Interviewer: The target is a thioesterase domain-containing protein from Hyphomicrobiales: MSTHSFPVRIYYEDTDFSGYVYHAAYLKFFERGRTEFLRDLGIHHFKLIEDGVAFAVRKMEIDFLGAAKIDDLLTVETKVAEATPVRLVLDQTIMREETVLTKARVLVVAIKTSGGPVRLPAGLRALLQGES

The starting nanobody, numbered sequentially along its chain, is: QVQLVESGGGLVQAGGSLRLSCAASGLTVSDNTMGWFRQAPGKEREFVAAIFRGGATNYADSVKGRFTISRDNSKNTQYLQMNSLKPEDTAVYYCAATKKNFTIEAEEYDYWGQGTQVTVSS

Co-folded model of the target and the binder:
């Protein structure tokens, strides 16, 4: 139910010669949003790696709806659409104030750092789906 | 050689509070998933709360908002603060530990305490 929010300021490095944010930069903003969402739940990428597990993005679907420019302050919103033993689906939105600029649906899987898939534990799924 | 020793149980009236402690030896609480389970007479053992490696916590729906799990690494002890207690919270409460992370299934916990009785009178 709850939606996580993470602020991103647009810097010169995020733009291309048109003066607008280059479309590939939004993927980085989405990644930062996902990382901070997990961090707020107590889930840290580096600790997962110590346990031999990593999250990998399997698929992203992205709609580019509006442009951002230098000095814009954007909000990356993240919420869980689905968490099963085999996959995590996140819905993410990048907004300037109340205007939606970019939407993504992100399919995440857990993998062993040694190779091969790993199932999402029940406690991890519970944290992702409904914790305060 | 691992020991988990619960304390702090007892009799309390509905609406009251208790704090359970689980002192650990032979393992480090911050290196393990630490959990609380409870078993009422004639019922199966049920999950109450866990604090995972890394500090994330999880609660059964029946206790969410009333119970708080925590740990004190300097004392190698985990705690369960139980507020707004109800008669249905009456059970033996067990401290449990495992190296597995993010688990809330009793079958995946390797070490168990002896249990402490909590009785909530109406």
């Amino acid at each position: 139910m709850s939606t996580h929010s993470f602020p991103v300021r647009i810097y010169y490095e995020d733009t291309d010669f048109s003066g607008y944010v280059y479309h590939a930069a939004y993927l980085k903003f989405f990644e930062r949003g996902r990382t901070e969402f997990l961090r707020d739940l107590g889930i840290h990428h580096f600790k997962l790696i110590e346990d031999g597990v990593a999250f990998a993005v399997r698929k992203m679907e992205i709609d580019f709806l509006g442009a951002a420019k230098i000095d814009d302050l954007l909000t990356v919103e993240t919420k869980v659409a689905e968490a099963t033993p085999v996959r995590l689906v996140l819905d993410q939105t990048i907004m300037r104030e109340e205007t939606v600029l970019t939407k993504a649906r992100v399919l995440v899987v857990a993998i062993k750092t040694s190779g091969g898939p790993v199932r999402l534990p029940a406690g991890l799924r519970a944290l992702l789906q409904g914790e305060s | 050689q691992v020991q988990l020793v619960e304390s702090g149980g007892g009799l309390v009236q509905a609406g009251g509070s208790l704090r359970l402690s689980c002192a650990a030896s032979g393992l480090t609480v911050s290196d393990n998933t630490m959990g609380w389970f409870r078993q009422a007479p004639g019922k199966e053992r049920e999950f109450v709360a866990a604090i995972f490696r890394g500090g994330a916590t999880n609660y059964a729906d029946s206790v969410k908002g009333r119970f708080t799990i925590s740990r004190d690494n300097s004392k190698n002890t985990q705690y369960l603060q139980m507020n707004s207690l109800k008669p249905e919270d009456t059970a033996v409460y067990y401290c449990a530990a495992t190296k597995k992370n993010f688990t809330i299934e009793a079958e995946e916990y390797d070490y168990w305490g002896q249990g402490t009785q909590v009785t909530v009178s109406s």

Where do they meet?

Designer: On the target's helical residues L48, D51, A122, G123, L124, A126 and L127, and loop residues G42, I43, P121, E131 and S132. The nanobody supplies F52, R53 and A56 from CDR2, F102 and I104 from CDR3, and framework K64. All structures and outcomes here are computed, not measured.

Interviewer: Do the mutations F102Y, T103I and I104L make a stronger binder?

Designer: Yes, stronger in the prediction, so this candidate becomes the parent sequence. Y102 keeps phenylalanine's packing against target I43, L48, P121, L124 and L127 and its backbone hydrogen bond with G123, and now packs against G123 too. L104 still covers A122 and G123, while 103 stays clear of the target. No single mutation can take the credit.

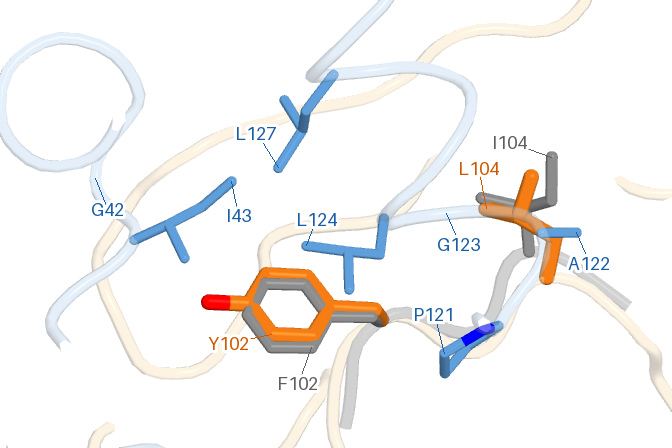
F102Y and I104L near target P121, A122, G123 and L124, with old side chains gray, new ones orange and target residues blue. Here and below, any dashes link polar atoms that lie close in one sampled model; the text follows the consensus of the predictions, so the two can differ.

Interviewer: Are F52L and R53N expected to increase affinity?

Designer: No, a large decrease is expected, with no reliable placement on the target. F52 lay against target G123 and L127, and R53 formed a salt bridge with D51. Losing both ring and charge plausibly undermines CDR2.

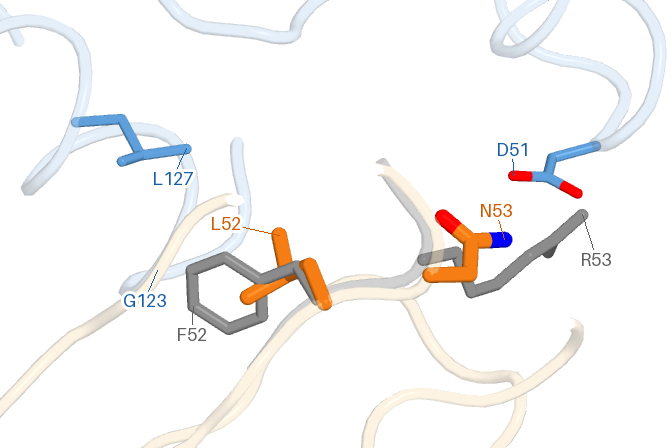
F52L and R53N on the parent's pose, near target D51, G123 and L127.

Interviewer: What's the binding outcome of Y102Q with L104F?

Designer: A large predicted reduction, leaving the arrangement uncertain. Polar glutamine probably suits the target's hydrophobic patch poorly, and phenylalanine may crowd A122 and G123.

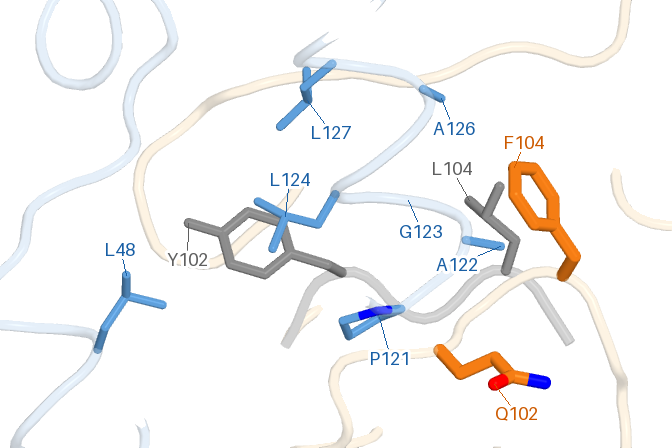
Y102Q and L104F on the parent's pose, near target L48, A122, G123 and L124.

Interviewer: Summarise the consequence of Y59H with L104E.

Designer: Greatly reduced binding is predicted, without a dependable structure. Y59 only grazed target S132, whereas L104 covered A122 and G123. Burying a charge there could be costly, though this pair cannot establish that.

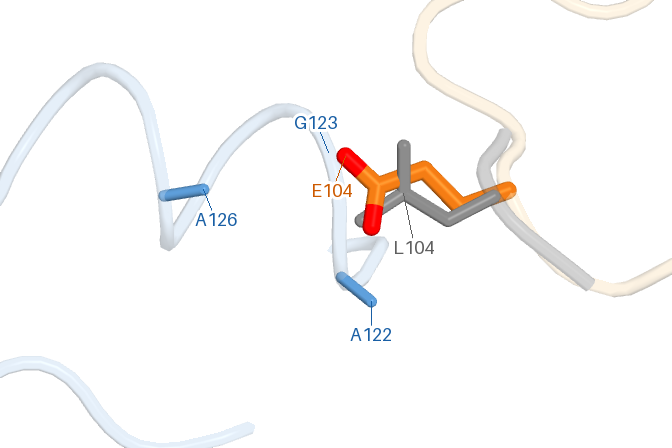
L104E near target A122, G123 and A126.

Interviewer: Which way do Y102W and E105D shift affinity?

Designer: Downward, the model predicts. Y102 filled the target's hydrophobic patch and E105 brushed A122, but this candidate's placement is too uncertain to show which change matters.

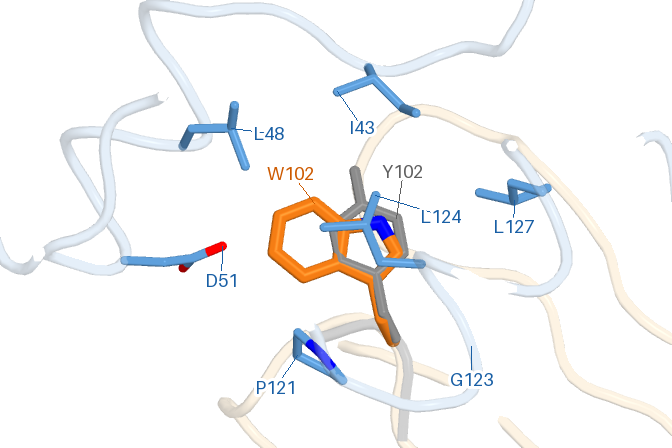
Y102W near target I43, L48, P121 and L124.

Interviewer: Is the L104V candidate stronger than the parent sequence?

Designer: No, it is predicted to be about equivalent, and the parent sequence stays. Shorter valine only skims target A122 and G123, and nanobody N58 loses a hydrogen bond to E131's backbone. A smaller hydrophobic residue seems tolerable here.

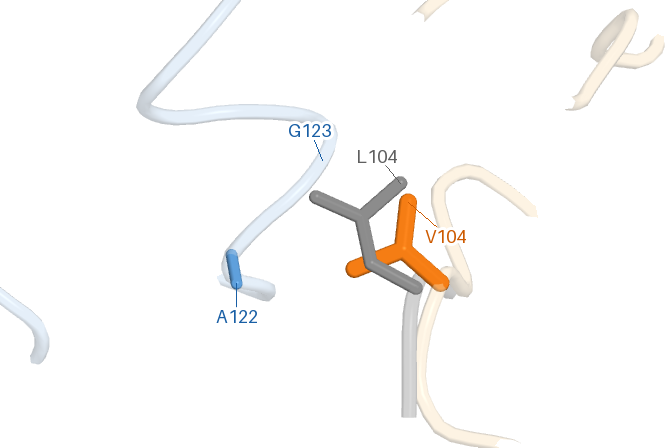
L104V near target A122 and G123.

Interviewer: Should R53Y, A56S and E105D increase affinity?

Designer: No, a decrease is expected. Y53 trades the salt bridge with target D51 for a hydrogen bond. S56 stays against L127 and adds a hydrogen bond to L41's backbone, while D105 loses touch with A122. The lost charge pairing may outweigh the new bonds.

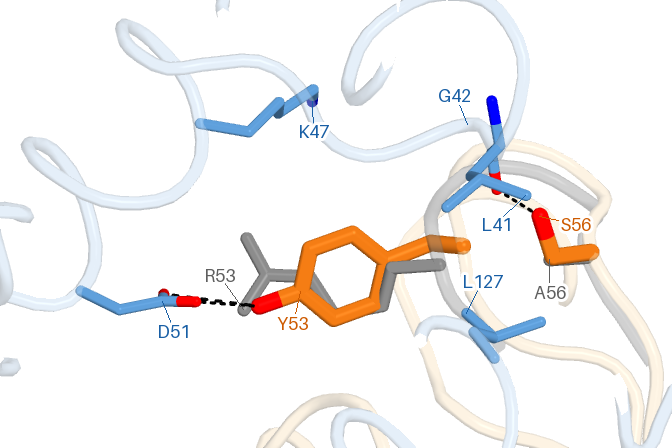
A56S and R53Y near target L41, D51 and L127.

Interviewer: What comes of F52L with A56G?

Designer: A large reduction in predicted binding, with no trustworthy complex. Both residues rested on target L127, and F52 on G123 too. Shrinking them probably removes nonpolar contact, and glycine may loosen the loop.

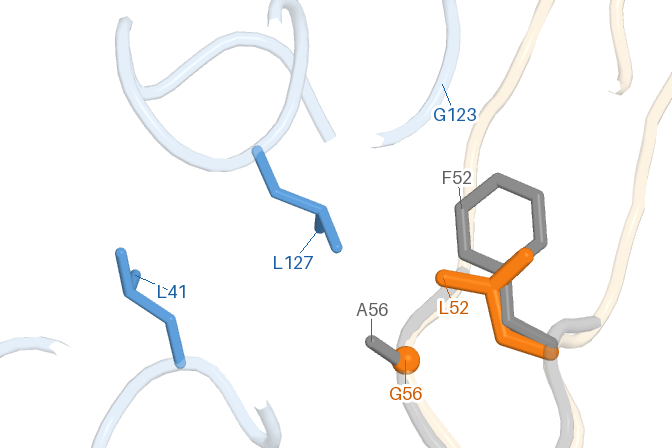
F52L and A56G on the parent's pose, near target G123 and L127.

Interviewer: How would you summarise A56P with Y102L?

Designer: Reduced binding, as modelled. P56 adds target G42 to its L127 contact. L102 keeps the backbone bond but packs only against G123 and L124, giving up I43, L48, P121 and L127. Nanobody N58 and K64 also lose hydrogen bonds to the target's tail. Leucine may be too small for this patch.

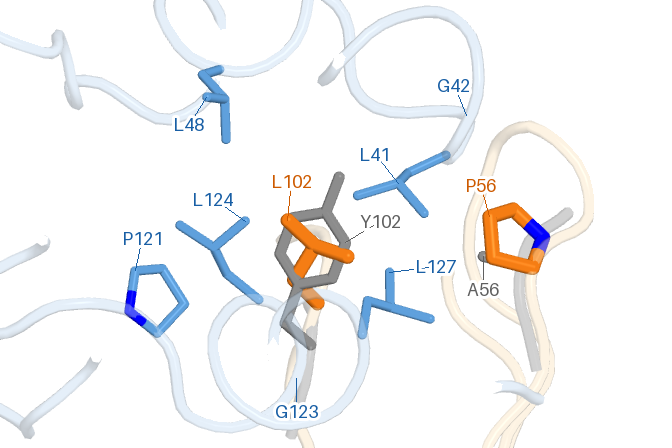
Y102L and A56P near target G42, L48, G123 and L127.

Interviewer: In which direction does Y59H alone move affinity?

Designer: Upward in the prediction, making this the parent sequence. Where tyrosine grazed target S132, histidine hydrogen-bonds to its backbone through both main chain and side chain. That apparently outweighs losing F52's packing on L127 and the N58 and K64 bonds to the tail. It also points to L104E as the earlier pair's problem.

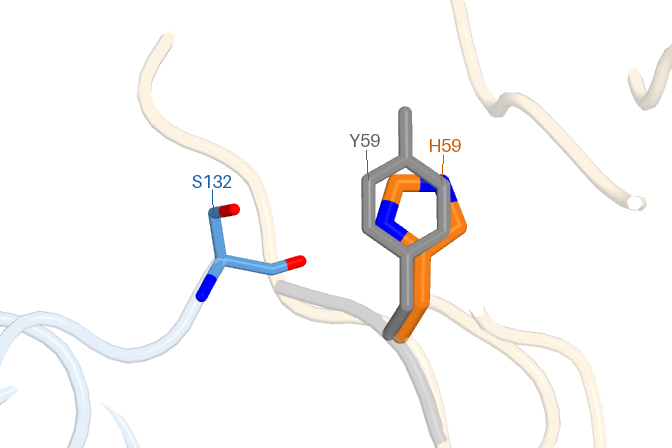
Y59H near target S132.

Interviewer: Do G54A and Y102W give a stronger binder?

Designer: Yes, stronger as computed, and both carry forward into the parent sequence. A54 gains a light contact with target G42. Y102 now packed only against P121, G123 and L124, and the larger tryptophan adds L48 while keeping the backbone bond. Tryptophan fared worse alongside E105D, before H59, so its value may depend on context, or A54 may contribute.

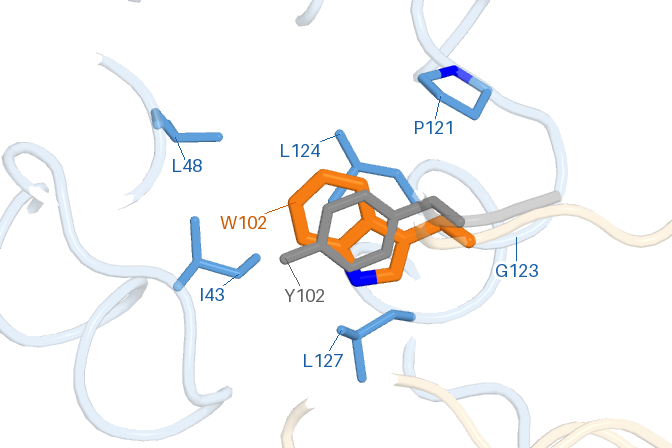
Y102W near target L48, P121, G123 and L124.

Interviewer: Are T57S, N58H and W102Y expected to raise affinity?

Designer: No, a decrease is expected. S57 newly brushes target L127, H58 packs against A126 and E131, and F52 regains L127. However, Y102 exchanges L48 for L127, and H59 loses its side-chain bond to S132. Those losses may dominate.

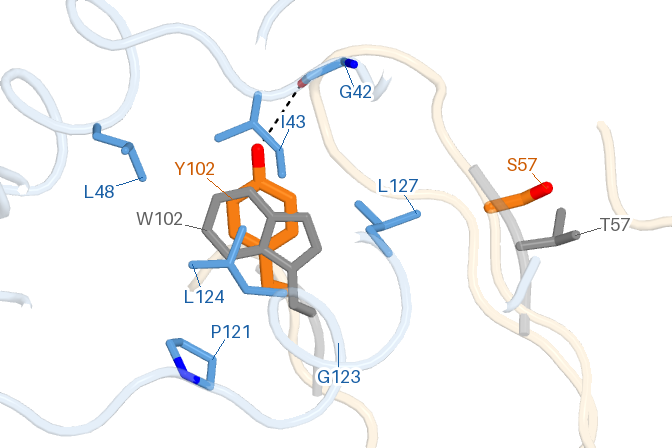
W102Y and T57S near target L48, G123 and L127.

Interviewer: What's the outcome of T57S by itself?

Designer: A predicted reduction, so it may have contributed to the previous drop. Threonine and serine both just skim target E131 and S132, so contacts don't explain it.

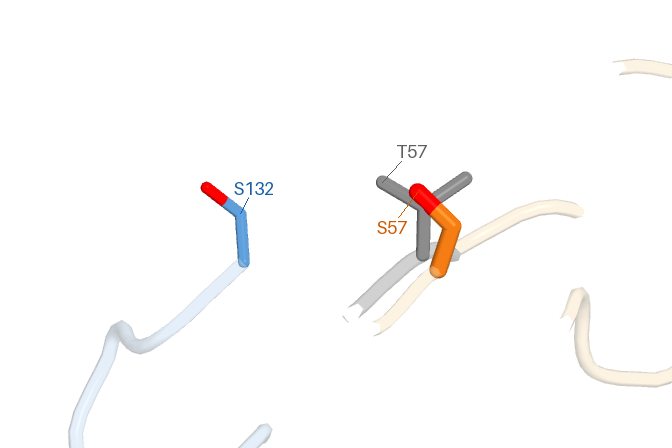
T57S near target S132.

Interviewer: Sum up the effect of N101L with W102L.

Designer: Sharply reduced predicted binding, and no settled placement. N101 only brushed target P121, while W102 spanned L48, P121, G123 and L124. Losing the ring is the likelier cause, though it isn't isolated.

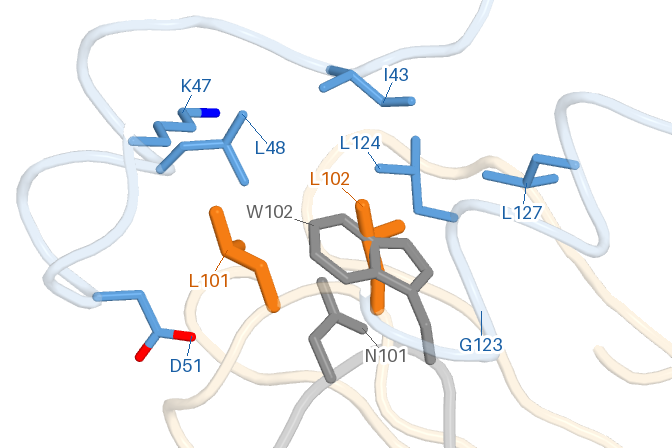
W102L and N101L near target L48, G123 and L124.

Interviewer: Which way do F52L, H59G and L104E push affinity?

Designer: Steeply downward, by prediction, with the complex unresolved. They remove the ring against target G123, the histidine bonded to S132, and the nonpolar cover over A122. Any of these could matter.

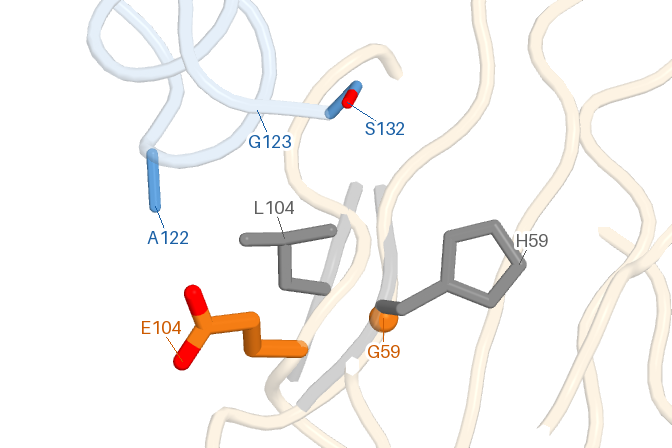
L104E and H59G on the parent's pose, near target A122, G123 and S132.

Interviewer: Is the candidate with R53L and W102F stronger?

Designer: No, it is predicted to be weaker. L53 loses the salt bridge and makes no lasting target contact. F102 keeps the backbone bond and gains I43 and L127, but loses L48. The missing charge is again a plausible cause.

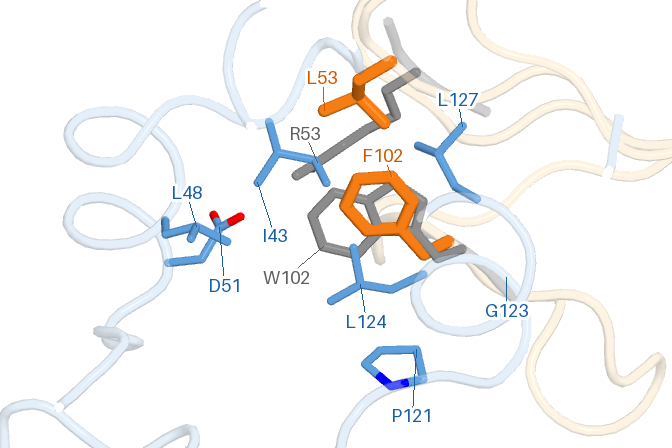
W102F and R53L near target I43, L48, D51 and L127.

Interviewer: Which design comes out best overall?

Designer: The one carrying G54A, Y59H, F102W, T103I and I104L, with a confidently modelled interface and far better predicted binding than the start: QVQLVESGGGLVQAGGSLRLSCAASGLTVSDNTMGWFRQAPGKEREFVAAIFRAGATNHADSVKGRFTISRDNSKNTQYLQMNSLKPEDTAVYYCAATKKNWILEAEEYDYWGQGTQVTVSS

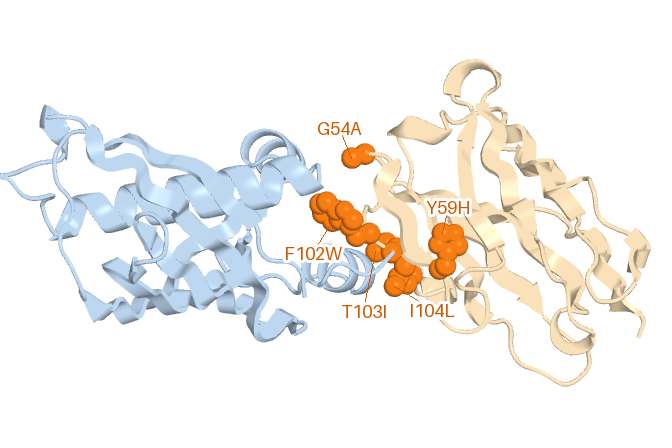
The final complex, target pale blue and nanobody pale orange, with side chains changed from the start as orange spheres.

Interviewer: What does this target want from a binder?

Designer: The predictions favor an aromatic residue at nanobody 102, tryptophan in the best design, covering target L48, P121 and L124 and bonding backbone to backbone with G123. Around it, they favor F52 against G123, alanine at 56 against L127, and an aliphatic residue at 104 over A122. At the edges, they favor positively charged R53 opposite D51, H59 bonded to S132, and threonine over serine at 57. They argue against leucine or glutamine at 102, glutamate at 104, leucine at 52 and a neutral residue at 53, though each of those appears only alongside other mutations.